# Mutating an antibody against the cysteine protease Prp

The target was Prp, a ribosomal processing cysteine protease from Veillonellaceae. Its site lay mainly on beta strands, where charged side chains mixed with hydrophobic ones. The binder was an antibody Fv, numbered here sequentially along each chain.

Target sequence: MITVETWSKPEAFISKFRITGHAEAEDEQLGYDLVCASVSSIALTAAFGIKNVLHKQGVYKSDSGYLLVDLGKESDSYTEVIIQTMLNGLTEVQKQFPERIIMKNHRR

Starting antibody: VH: EVQLVESGGGLVQPGGSLRLSCAASGFTVSDDDMTWVRQAPGKGLEWVSVIFPGGLTSYADSVKGRFTISRHNSKNTLFLQMNSLRAEDTAVYYCAREYNFDGMDVWGQGTTVTVSS VL: DIQMTQSPSSLSASVGDRVTITCRASQSIHNYLNWYQQKPGKAPKLLIFAATSLQTGAPSRFSGSGSGTDFTLTISSLQPEDFATYYCQQDGPNLTYTFGQGTKLEIK

Here is the predicted structure of the unmutated complex.
Amino acid sequence: MITVETWSKPEAFISKFRITGHAEAEDEQLGYDLVCASVSSIALTAAFGIKNVLHKQGVYKSDSGYLLVDLGKESDSYTEVIIQTMLNGLTEVQKQFPERIIMKNHRR
Amino acid sequence: EVQLVESGGGLVQPGGSLRLSCAASGFTVSDDDMTWVRQAPGKGLEWVSVIFPGGLTSYADSVKGRFTISRHNSKNTLFLQMNSLRAEDTAVYYCAREYNFDGMDVWGQGTTVTVSS
Amino acid sequence: DIQMTQSPSSLSASVGDRVTITCRASQSIHNYLNWYQQKPGKAPKLLIFAATSLQTGAPSRFSGSGSGTDFTLTISSLQPEDFATYYCQQDGPNLTYTFGQGTKLEIK
Repeated sequence: MITVETWSKPEAFISKFRITGHAEAEDEQLGYDLVCASVSSIALTAAFGIKNVLHKQGVYKSDSGYLLVDLGKESDSYTEVIIQTMLNGLTEVQKQFPERIIMKNHRR
Repeated sequence: EVQLVESGGGLVQPGGSLRLSCAASGFTVSDDDMTWVRQAPGKGLEWVSVIFPGGLTSYADSVKGRFTISRHNSKNTLFLQMNSLRAEDTAVYYCAREYNFDGMDVWGQGTTVTVSS
Repeated sequence: DIQMTQSPSSLSASVGDRVTITCRASQSIHNYLNWYQQKPGKAPKLLIFAATSLQTGAPSRFSGSGSGTDFTLTISSLQPEDFATYYCQQDGPNLTYTFGQGTKLEIK
């Protein structure tokens, strides 16, 4: 199960997102997990866009099955475009594999 | 009301095994970061393990390879399987909920594990 | 691994005193720092999260400050019920949850 979490105050830009877990590798025949690969590609591209293209300061932590981006007060309309694009891509993966991905929106 | 209740503590010999349980009410254990924290007699708090909503786990170096955190979502219960127990594992074991980066806001009352010959 | 060092290890103070306790991380943890109070025989109680945010139900005389590596817990006017042990804790940006050694606050 992959969990995608976002944080924002009501009516504010997303300031933090976290993606955790592994899609259970139930298909041993493929030798790798296509859902994990898809999620990782979409999420890391968003993180690199924020860090390396927009040059935003923040916490960027990645490890196997864990990605955290915390922008604090650095979030703006540009970071929101990237994050919403990421969420749209992840939603499309979720539509194909609804049992593999959970989306949670934390509004403070 | 949000509550955590630990059970399964007891006296066990070195090299033995024990499984701790933490029953949750008022929230769903798979929604939050769930942790085990221990405190040896007269000592400070020591983090033991975490399980994240996606099922990823992490362990303190002192327990890695010997302890396994897990959960049973239909029972709304967190577990800590402790194998190859040592005298230094003697402690009160707390389960705690972390509301993701907002700290451990809910704790159980603790269950005592004593590892002694 | 992130080391958390509290100072002082113990402190004697009188009711009404202003008390400060410090916590240092071995590397930057941004604002991922929590403070807990623990009385003998009881579970710890969260006081401060995200370095500066007061937990619901915690007395307003408690405040937190700092970011990066250096953090401070302040009790503005010490009350009789505040005699306890205080712990700082880093909040998992590296997938671990390290506690400081504790500061025992005693009545003078």

All structures and effects on binding were computed predictions, not measurements. Each trial mutated the working design, the best so far, and was compared with it.

Trial 1. Heavy E98D + light H30N changed a glutamate with no steady target contact and a histidine resting on target V59. The prediction was essentially unchanged, and the starting antibody remained the working design. Heavy D98 made no steady contact either, light N30 still met V59, and light L95 picked up target D63.

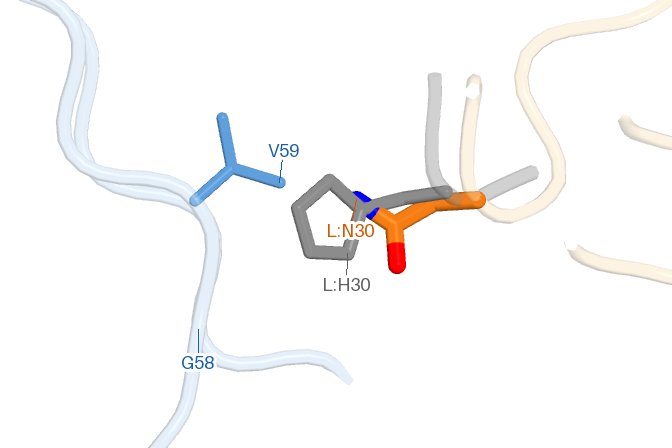
Light H30N beside target G58 and V59, with the old side chain gray, the new one orange and target residues blue. These views use one predicted model apiece and draw its polar contacts as dashes; a bond that most other predictions lack is treated as absent in the text.

Trial 2. Heavy N100Y replaced a small amide lying against target W7. The variant came out behind in the prediction. It could not be placed reliably on the target, so crowding by the larger ring was only a possible explanation.

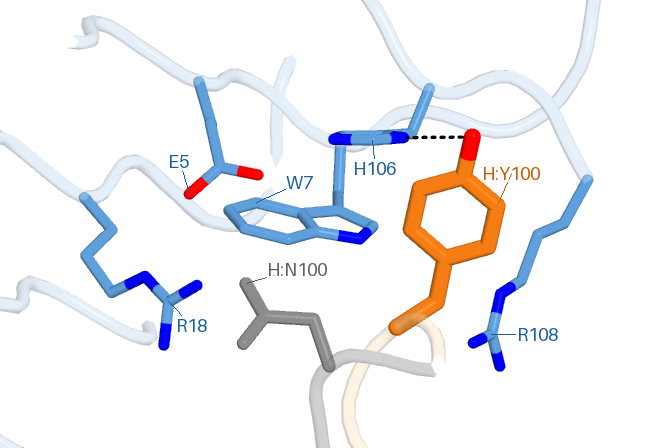
Heavy N100Y with target E5, W7, R18, H106 and R108.

Trial 3. Heavy P53A removed a CDR-H2 proline that touched target T3. This was predicted to destabilize the complex, and the binding arrangement became uncertain. Proline restricts the backbone, so alanine may have loosened the loop.

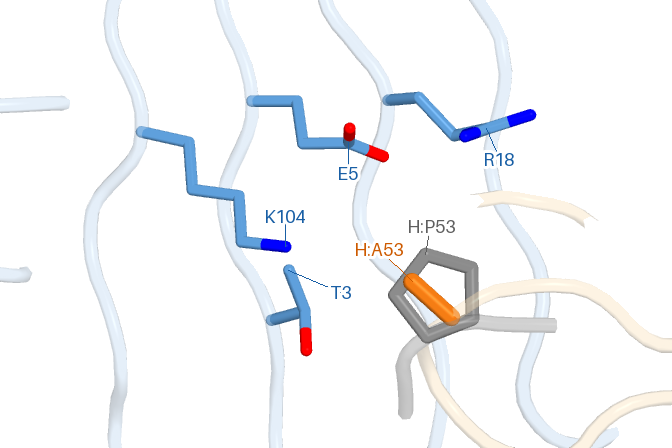
Heavy P53A with target T3, E5, R18 and K104.

Trial 4. Light H30Y + P93G altered the histidine on target V59 and a CDR-L3 proline that grazed target K61. The pair came out ahead in the prediction and became the working design. Light Y30 still lay on V59 and light G93 still only grazed K61, so the contacts neither explained the gain nor showed which mutation supplied it.

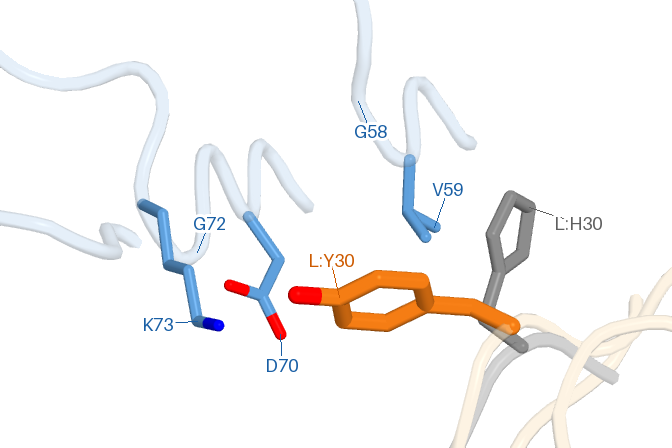
Light H30Y with target G58, V59, D70, G72 and K73.

Trial 5. Heavy F52L exchanged a CDR-H2 ring that leaned on target Y66 for a smaller, branched side chain. It was predicted to stabilize the complex greatly and was carried forward. The antibody shifted, bringing heavy L52 against target R18. Heavy D32 gained a salt bridge to target R108, and heavy P53 met target E5 and K104, while heavy N100 lost a hydrogen bond to target W7 and heavy F101 left that ring. Shedding bulk probably let the heavy chain settle into a better position.

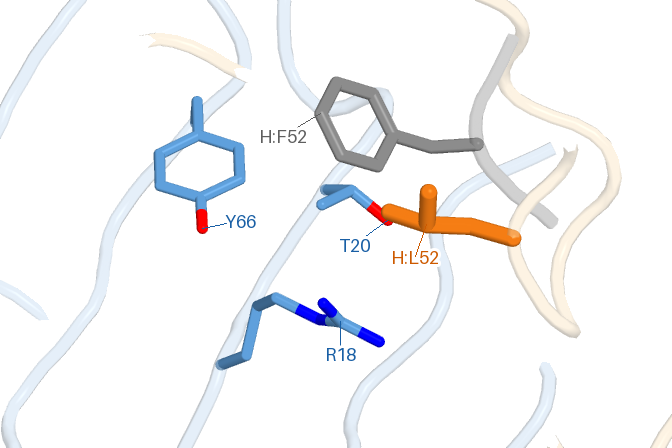
Heavy F52L with target R18, T20 and Y66.

Trial 6. Heavy D31E + light Y32L changed an aspartate salt-bridged to target K104 and a tyrosine that covered target V59, L68 and D70, hydrogen-bonding to the last. The variant fell far behind in the prediction. Heavy E31 only brushed target H106 and R108, light L32 kept just V59, and heavy S30 lost its backbone hydrogen bond to K104. Either mutation could have been responsible.

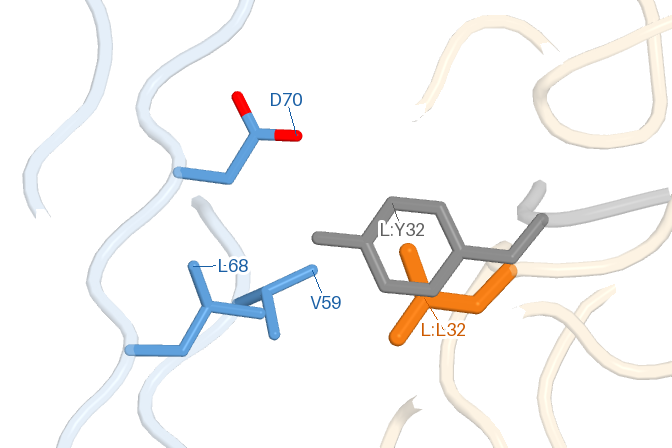
Light Y32L with target V59, L68 and D70.

Trial 7. Heavy N100D put a charge on the asparagine that touched target W7 and hydrogen-bonded to target K16. The predicted effect was destabilizing. Heavy D100 hydrogen-bonded to W7 and reached target R108 but gave up K16, and heavy Y99 lost W7. Aspartate lacks asparagine's side-chain hydrogen-bond donor, which may have rearranged the loop's contacts despite the favorable charges nearby.

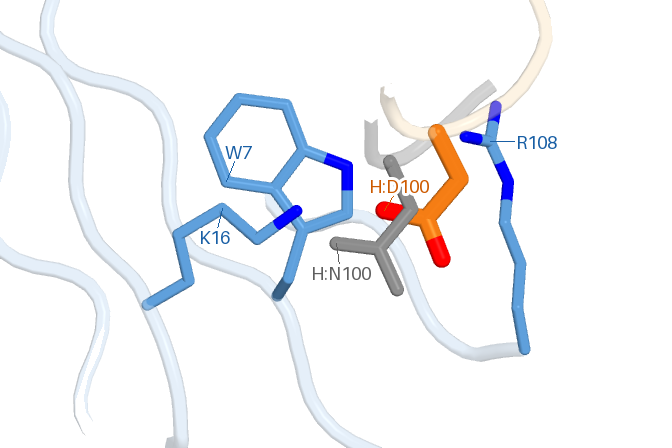
Heavy N100D with target W7, K16 and R108.

Trial 8. Heavy S30E + light G92Y replaced a serine with a backbone hydrogen bond to target K104 and a glycine that scarcely reached target K61. The pair came out far ahead in the prediction and became the working design. Heavy E30 formed a salt bridge with K104, and light Y92 lay along K61 and made a backbone hydrogen bond to it. Light N94 also gained hydrogen bonds to target K61 and D63 and contact with Y66. Either chain's new contacts could have helped.

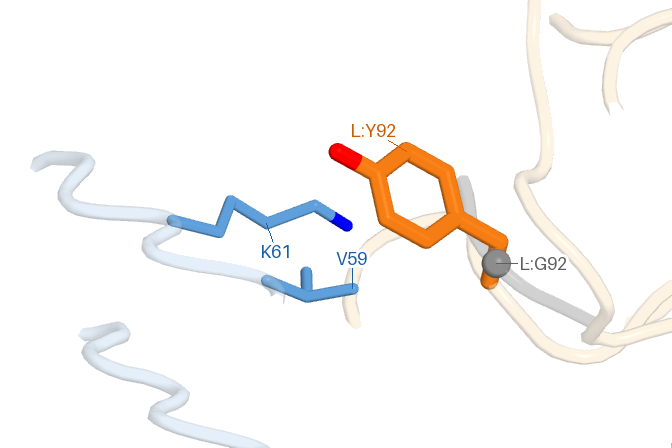
Light G92Y with target V59 and K61.

Trial 9. Heavy Y99T + F101Y changed two CDR-H3 rings, the first against target W7, H106 and R108, the second against target K16, R18 and L68. Together they were predicted to destabilize the complex severely. Heavy T99 had no steady contact, heavy Y101 kept only K16, and the salt bridge from heavy D32 to R108 disappeared. Threonine was probably too short, and the added hydroxyl may have fitted poorly near L68.

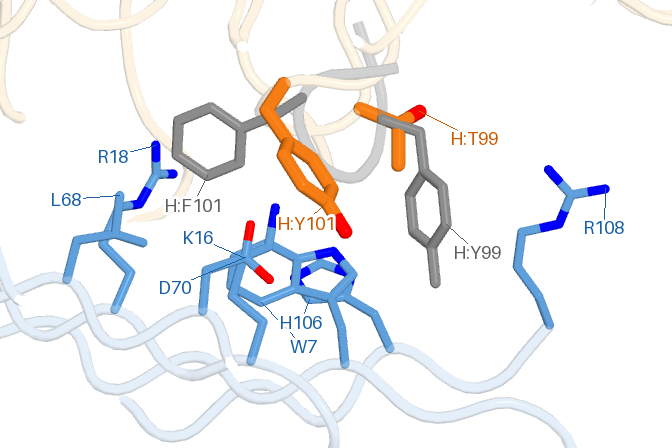
Heavy Y99T + F101Y with target W7, K16, R18, L68, D70, H106 and R108.

Trial 10. Heavy N100I + light L95Y replaced the asparagine at target W7 and K16 and a leucine on target Y66. The prediction put this variant far behind. Heavy I100 touched target W7 and H106 without the K16 hydrogen bonds, while light Y95 added target T20 and a hydrogen bond to the backbone of G65. Heavy L52, P53 and Y99 each lost a contact, suggesting that the new interactions came at the expense of the wider fit.

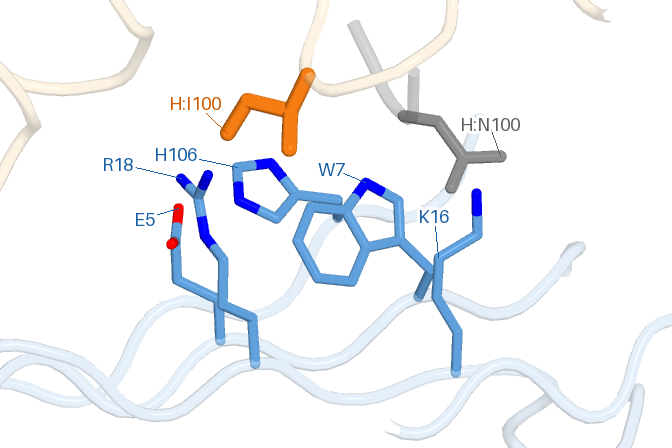
Heavy N100I with target E5, W7, K16, R18 and H106.

Trial 11. Light Y32H put a smaller polar ring in place of the tyrosine spanning target V59, L68 and D70. A large destabilization was predicted. Histidine kept the hydrogen bond to D70 but lost the packing, and heavy D31 lost its salt bridge to target K104. Since leucine had kept only some packing in trial 6, this position seemed to need tyrosine's combination of a broad ring and a polar tip.

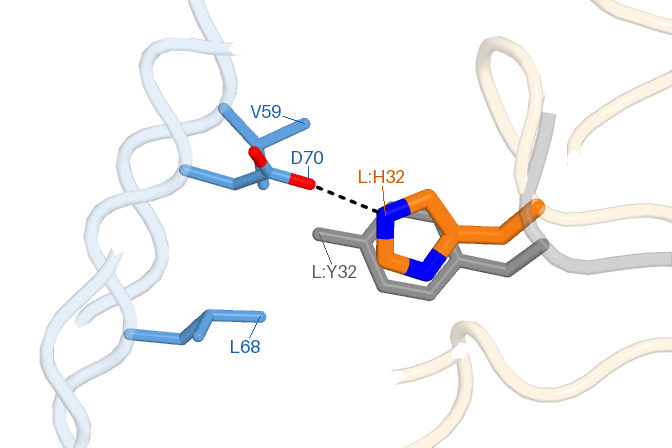
Light Y32H with target V59, L68 and D70.

Trial 12. Heavy L56V + light Y30D shortened the side chains resting on target T20 and V59, respectively. The prediction stayed about level, and the working design was kept. Both replacements held the same contacts, suggesting that these positions tolerated some variety.

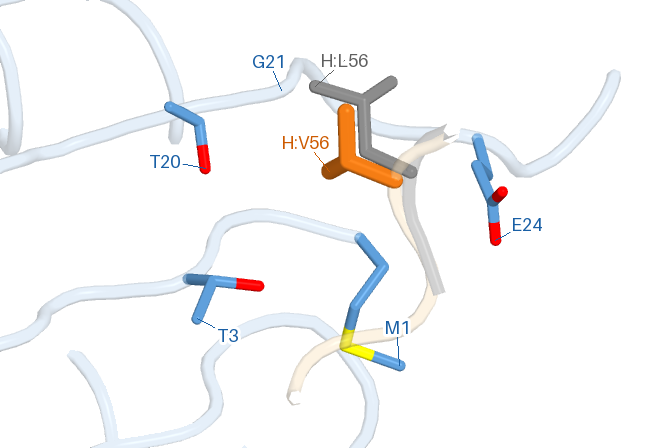
Heavy L56V with target M1, T3, T20, G21 and E24.

Trial 13. Heavy E30K reversed the charge of a glutamate salt-bridged to target K104. It made little predicted difference and was not adopted. Heavy K30 now sat near a like charge without evident cost. The salt bridge therefore seemed dispensable, pointing indirectly to light G92Y as the larger contributor in trial 8.

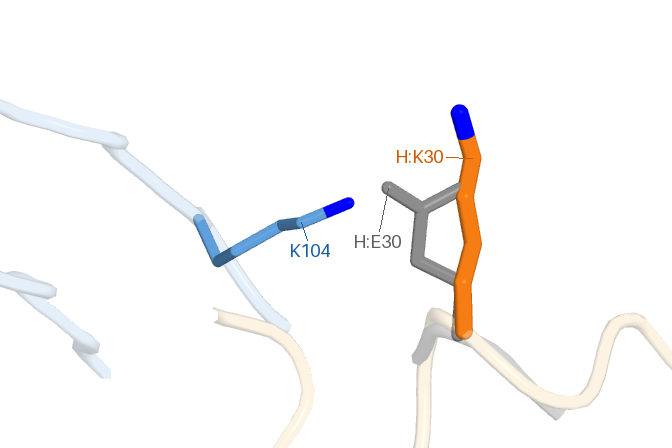
Heavy E30K with target K104.

Trial 14. Heavy D31F + light N94D changed the other acid paired with target K104 and the asparagine contacting target K61, D63 and Y66. The variant came out far behind in the prediction, with no dependable placement on the target. Phenylalanine could not form the salt bridge, and aspartate might have repelled D63, but neither explanation was tested alone.

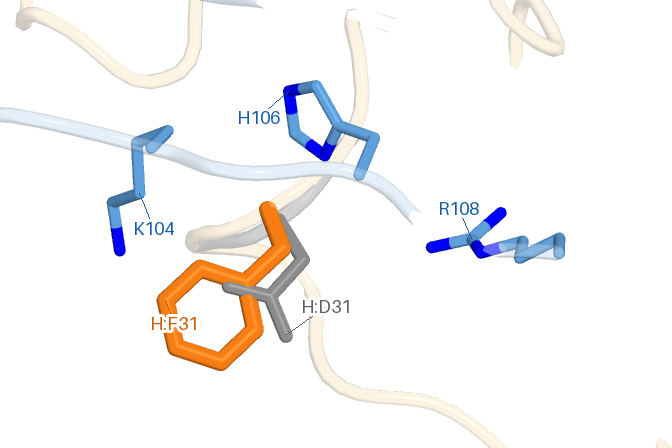
Heavy D31F, laid onto the earlier design's pose, with target K104, H106 and R108.

Trial 15. Heavy D33E lengthened an acid that paired with target R18 and sat close to the like-charged target E5. This was predicted to destabilize the complex. The salt bridge survived, the close approach to E5 disappeared, and heavy F101 gained target W7, so the contacts did not explain the setback.

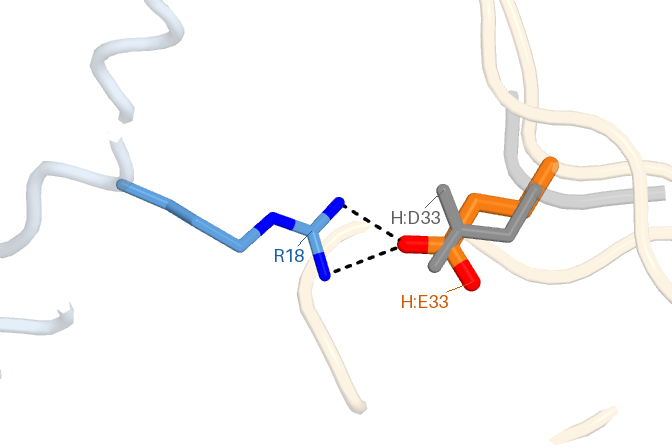
Heavy D33E with target R18.

Trial 16. Heavy D33W + L56V replaced that same partner of target R18 and the leucine on target T20. The pair landed far behind in the prediction, and its position on the target was uncertain. Because L56V had been tolerated in trial 12, the bulky, uncharged tryptophan was the likelier cause.

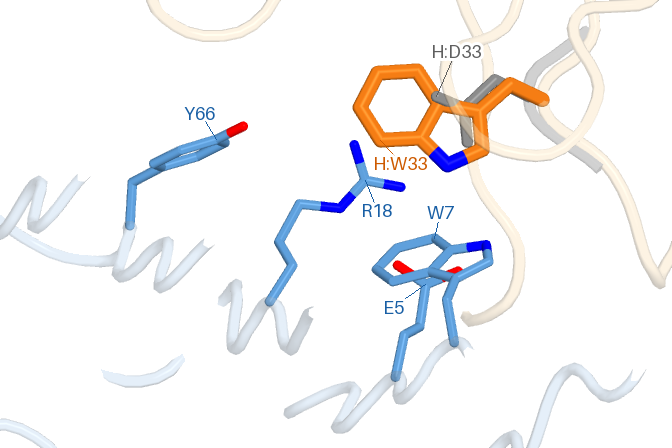
Heavy D33W, laid onto the earlier design's pose, with target E5, W7, R18 and Y66.

Trial 17. Heavy Y99I removed the ring lying against target W7, H106 and R108. On its own, it was predicted to destabilize the complex greatly. Isoleucine kept only R108, and heavy N100 lost a hydrogen bond to target K16. As with threonine in trial 9, a short, branched side chain apparently could not cover the same surface.

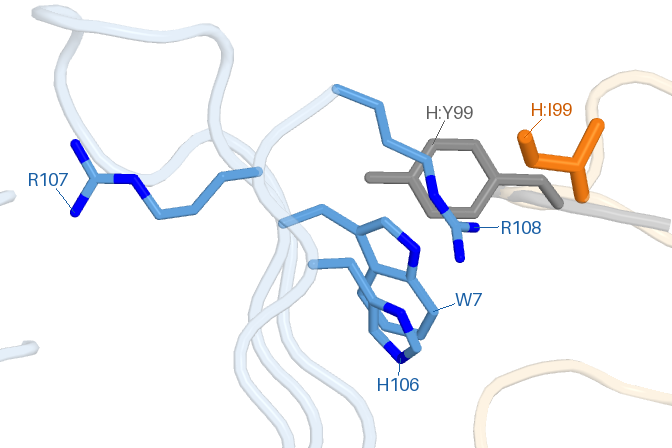
Heavy Y99I with target W7, H106, R107 and R108.

The best design was the one from trial 8, carrying heavy S30E + F52L and light H30Y + G92Y + P93G. It came out far ahead of the start in the prediction, with a confidently modelled interface.

Final antibody: VH: EVQLVESGGGLVQPGGSLRLSCAASGFTVEDDDMTWVRQAPGKGLEWVSVILPGGLTSYADSVKGRFTISRHNSKNTLFLQMNSLRAEDTAVYYCAREYNFDGMDVWGQGTTVTVSS VL: DIQMTQSPSSLSASVGDRVTITCRASQSIYNYLNWYQQKPGKAPKLLIFAATSLQTGAPSRFSGSGSGTDFTLTISSLQPEDFATYYCQQDYGNLTYTFGQGTKLEIK

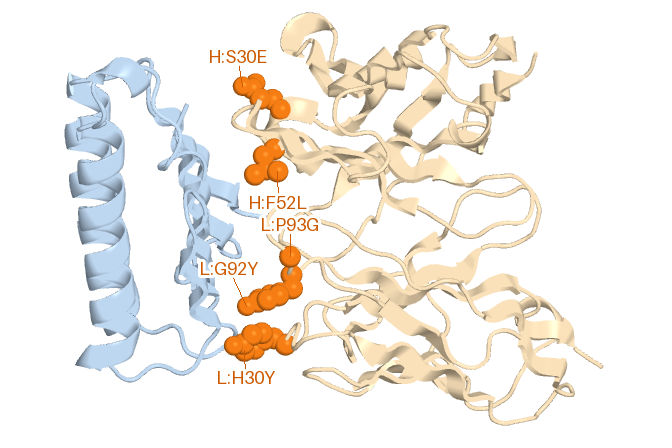
The final complex, with the target pale blue, the antibody pale orange and side chains that differ from the start as orange spheres.

Against this target, the predictions favored tyrosine at heavy 99, covering target W7, H106 and R108, and at light 32, spanning target V59, L68 and D70. They preferred leucine to phenylalanine at heavy 52, proline at heavy 53, asparagine at heavy 100 beside target W7 and K16, and aspartate at heavy 33 facing target R18. Aspartates at heavy 31 and 32 paired with target K104 and R108. With support only from paired mutations, the predictions also favored heavy F101 against target K16, R18 and L68, and light Y92, N94 and L95 along target K61, D63 and Y66.

Heavy 30, 56 and 98 and light 30 appeared more tolerant. The predictions argued against shrinking the tyrosines at heavy 99 and light 32, enlarging heavy 33, or giving heavy 100 bulk or a negative charge.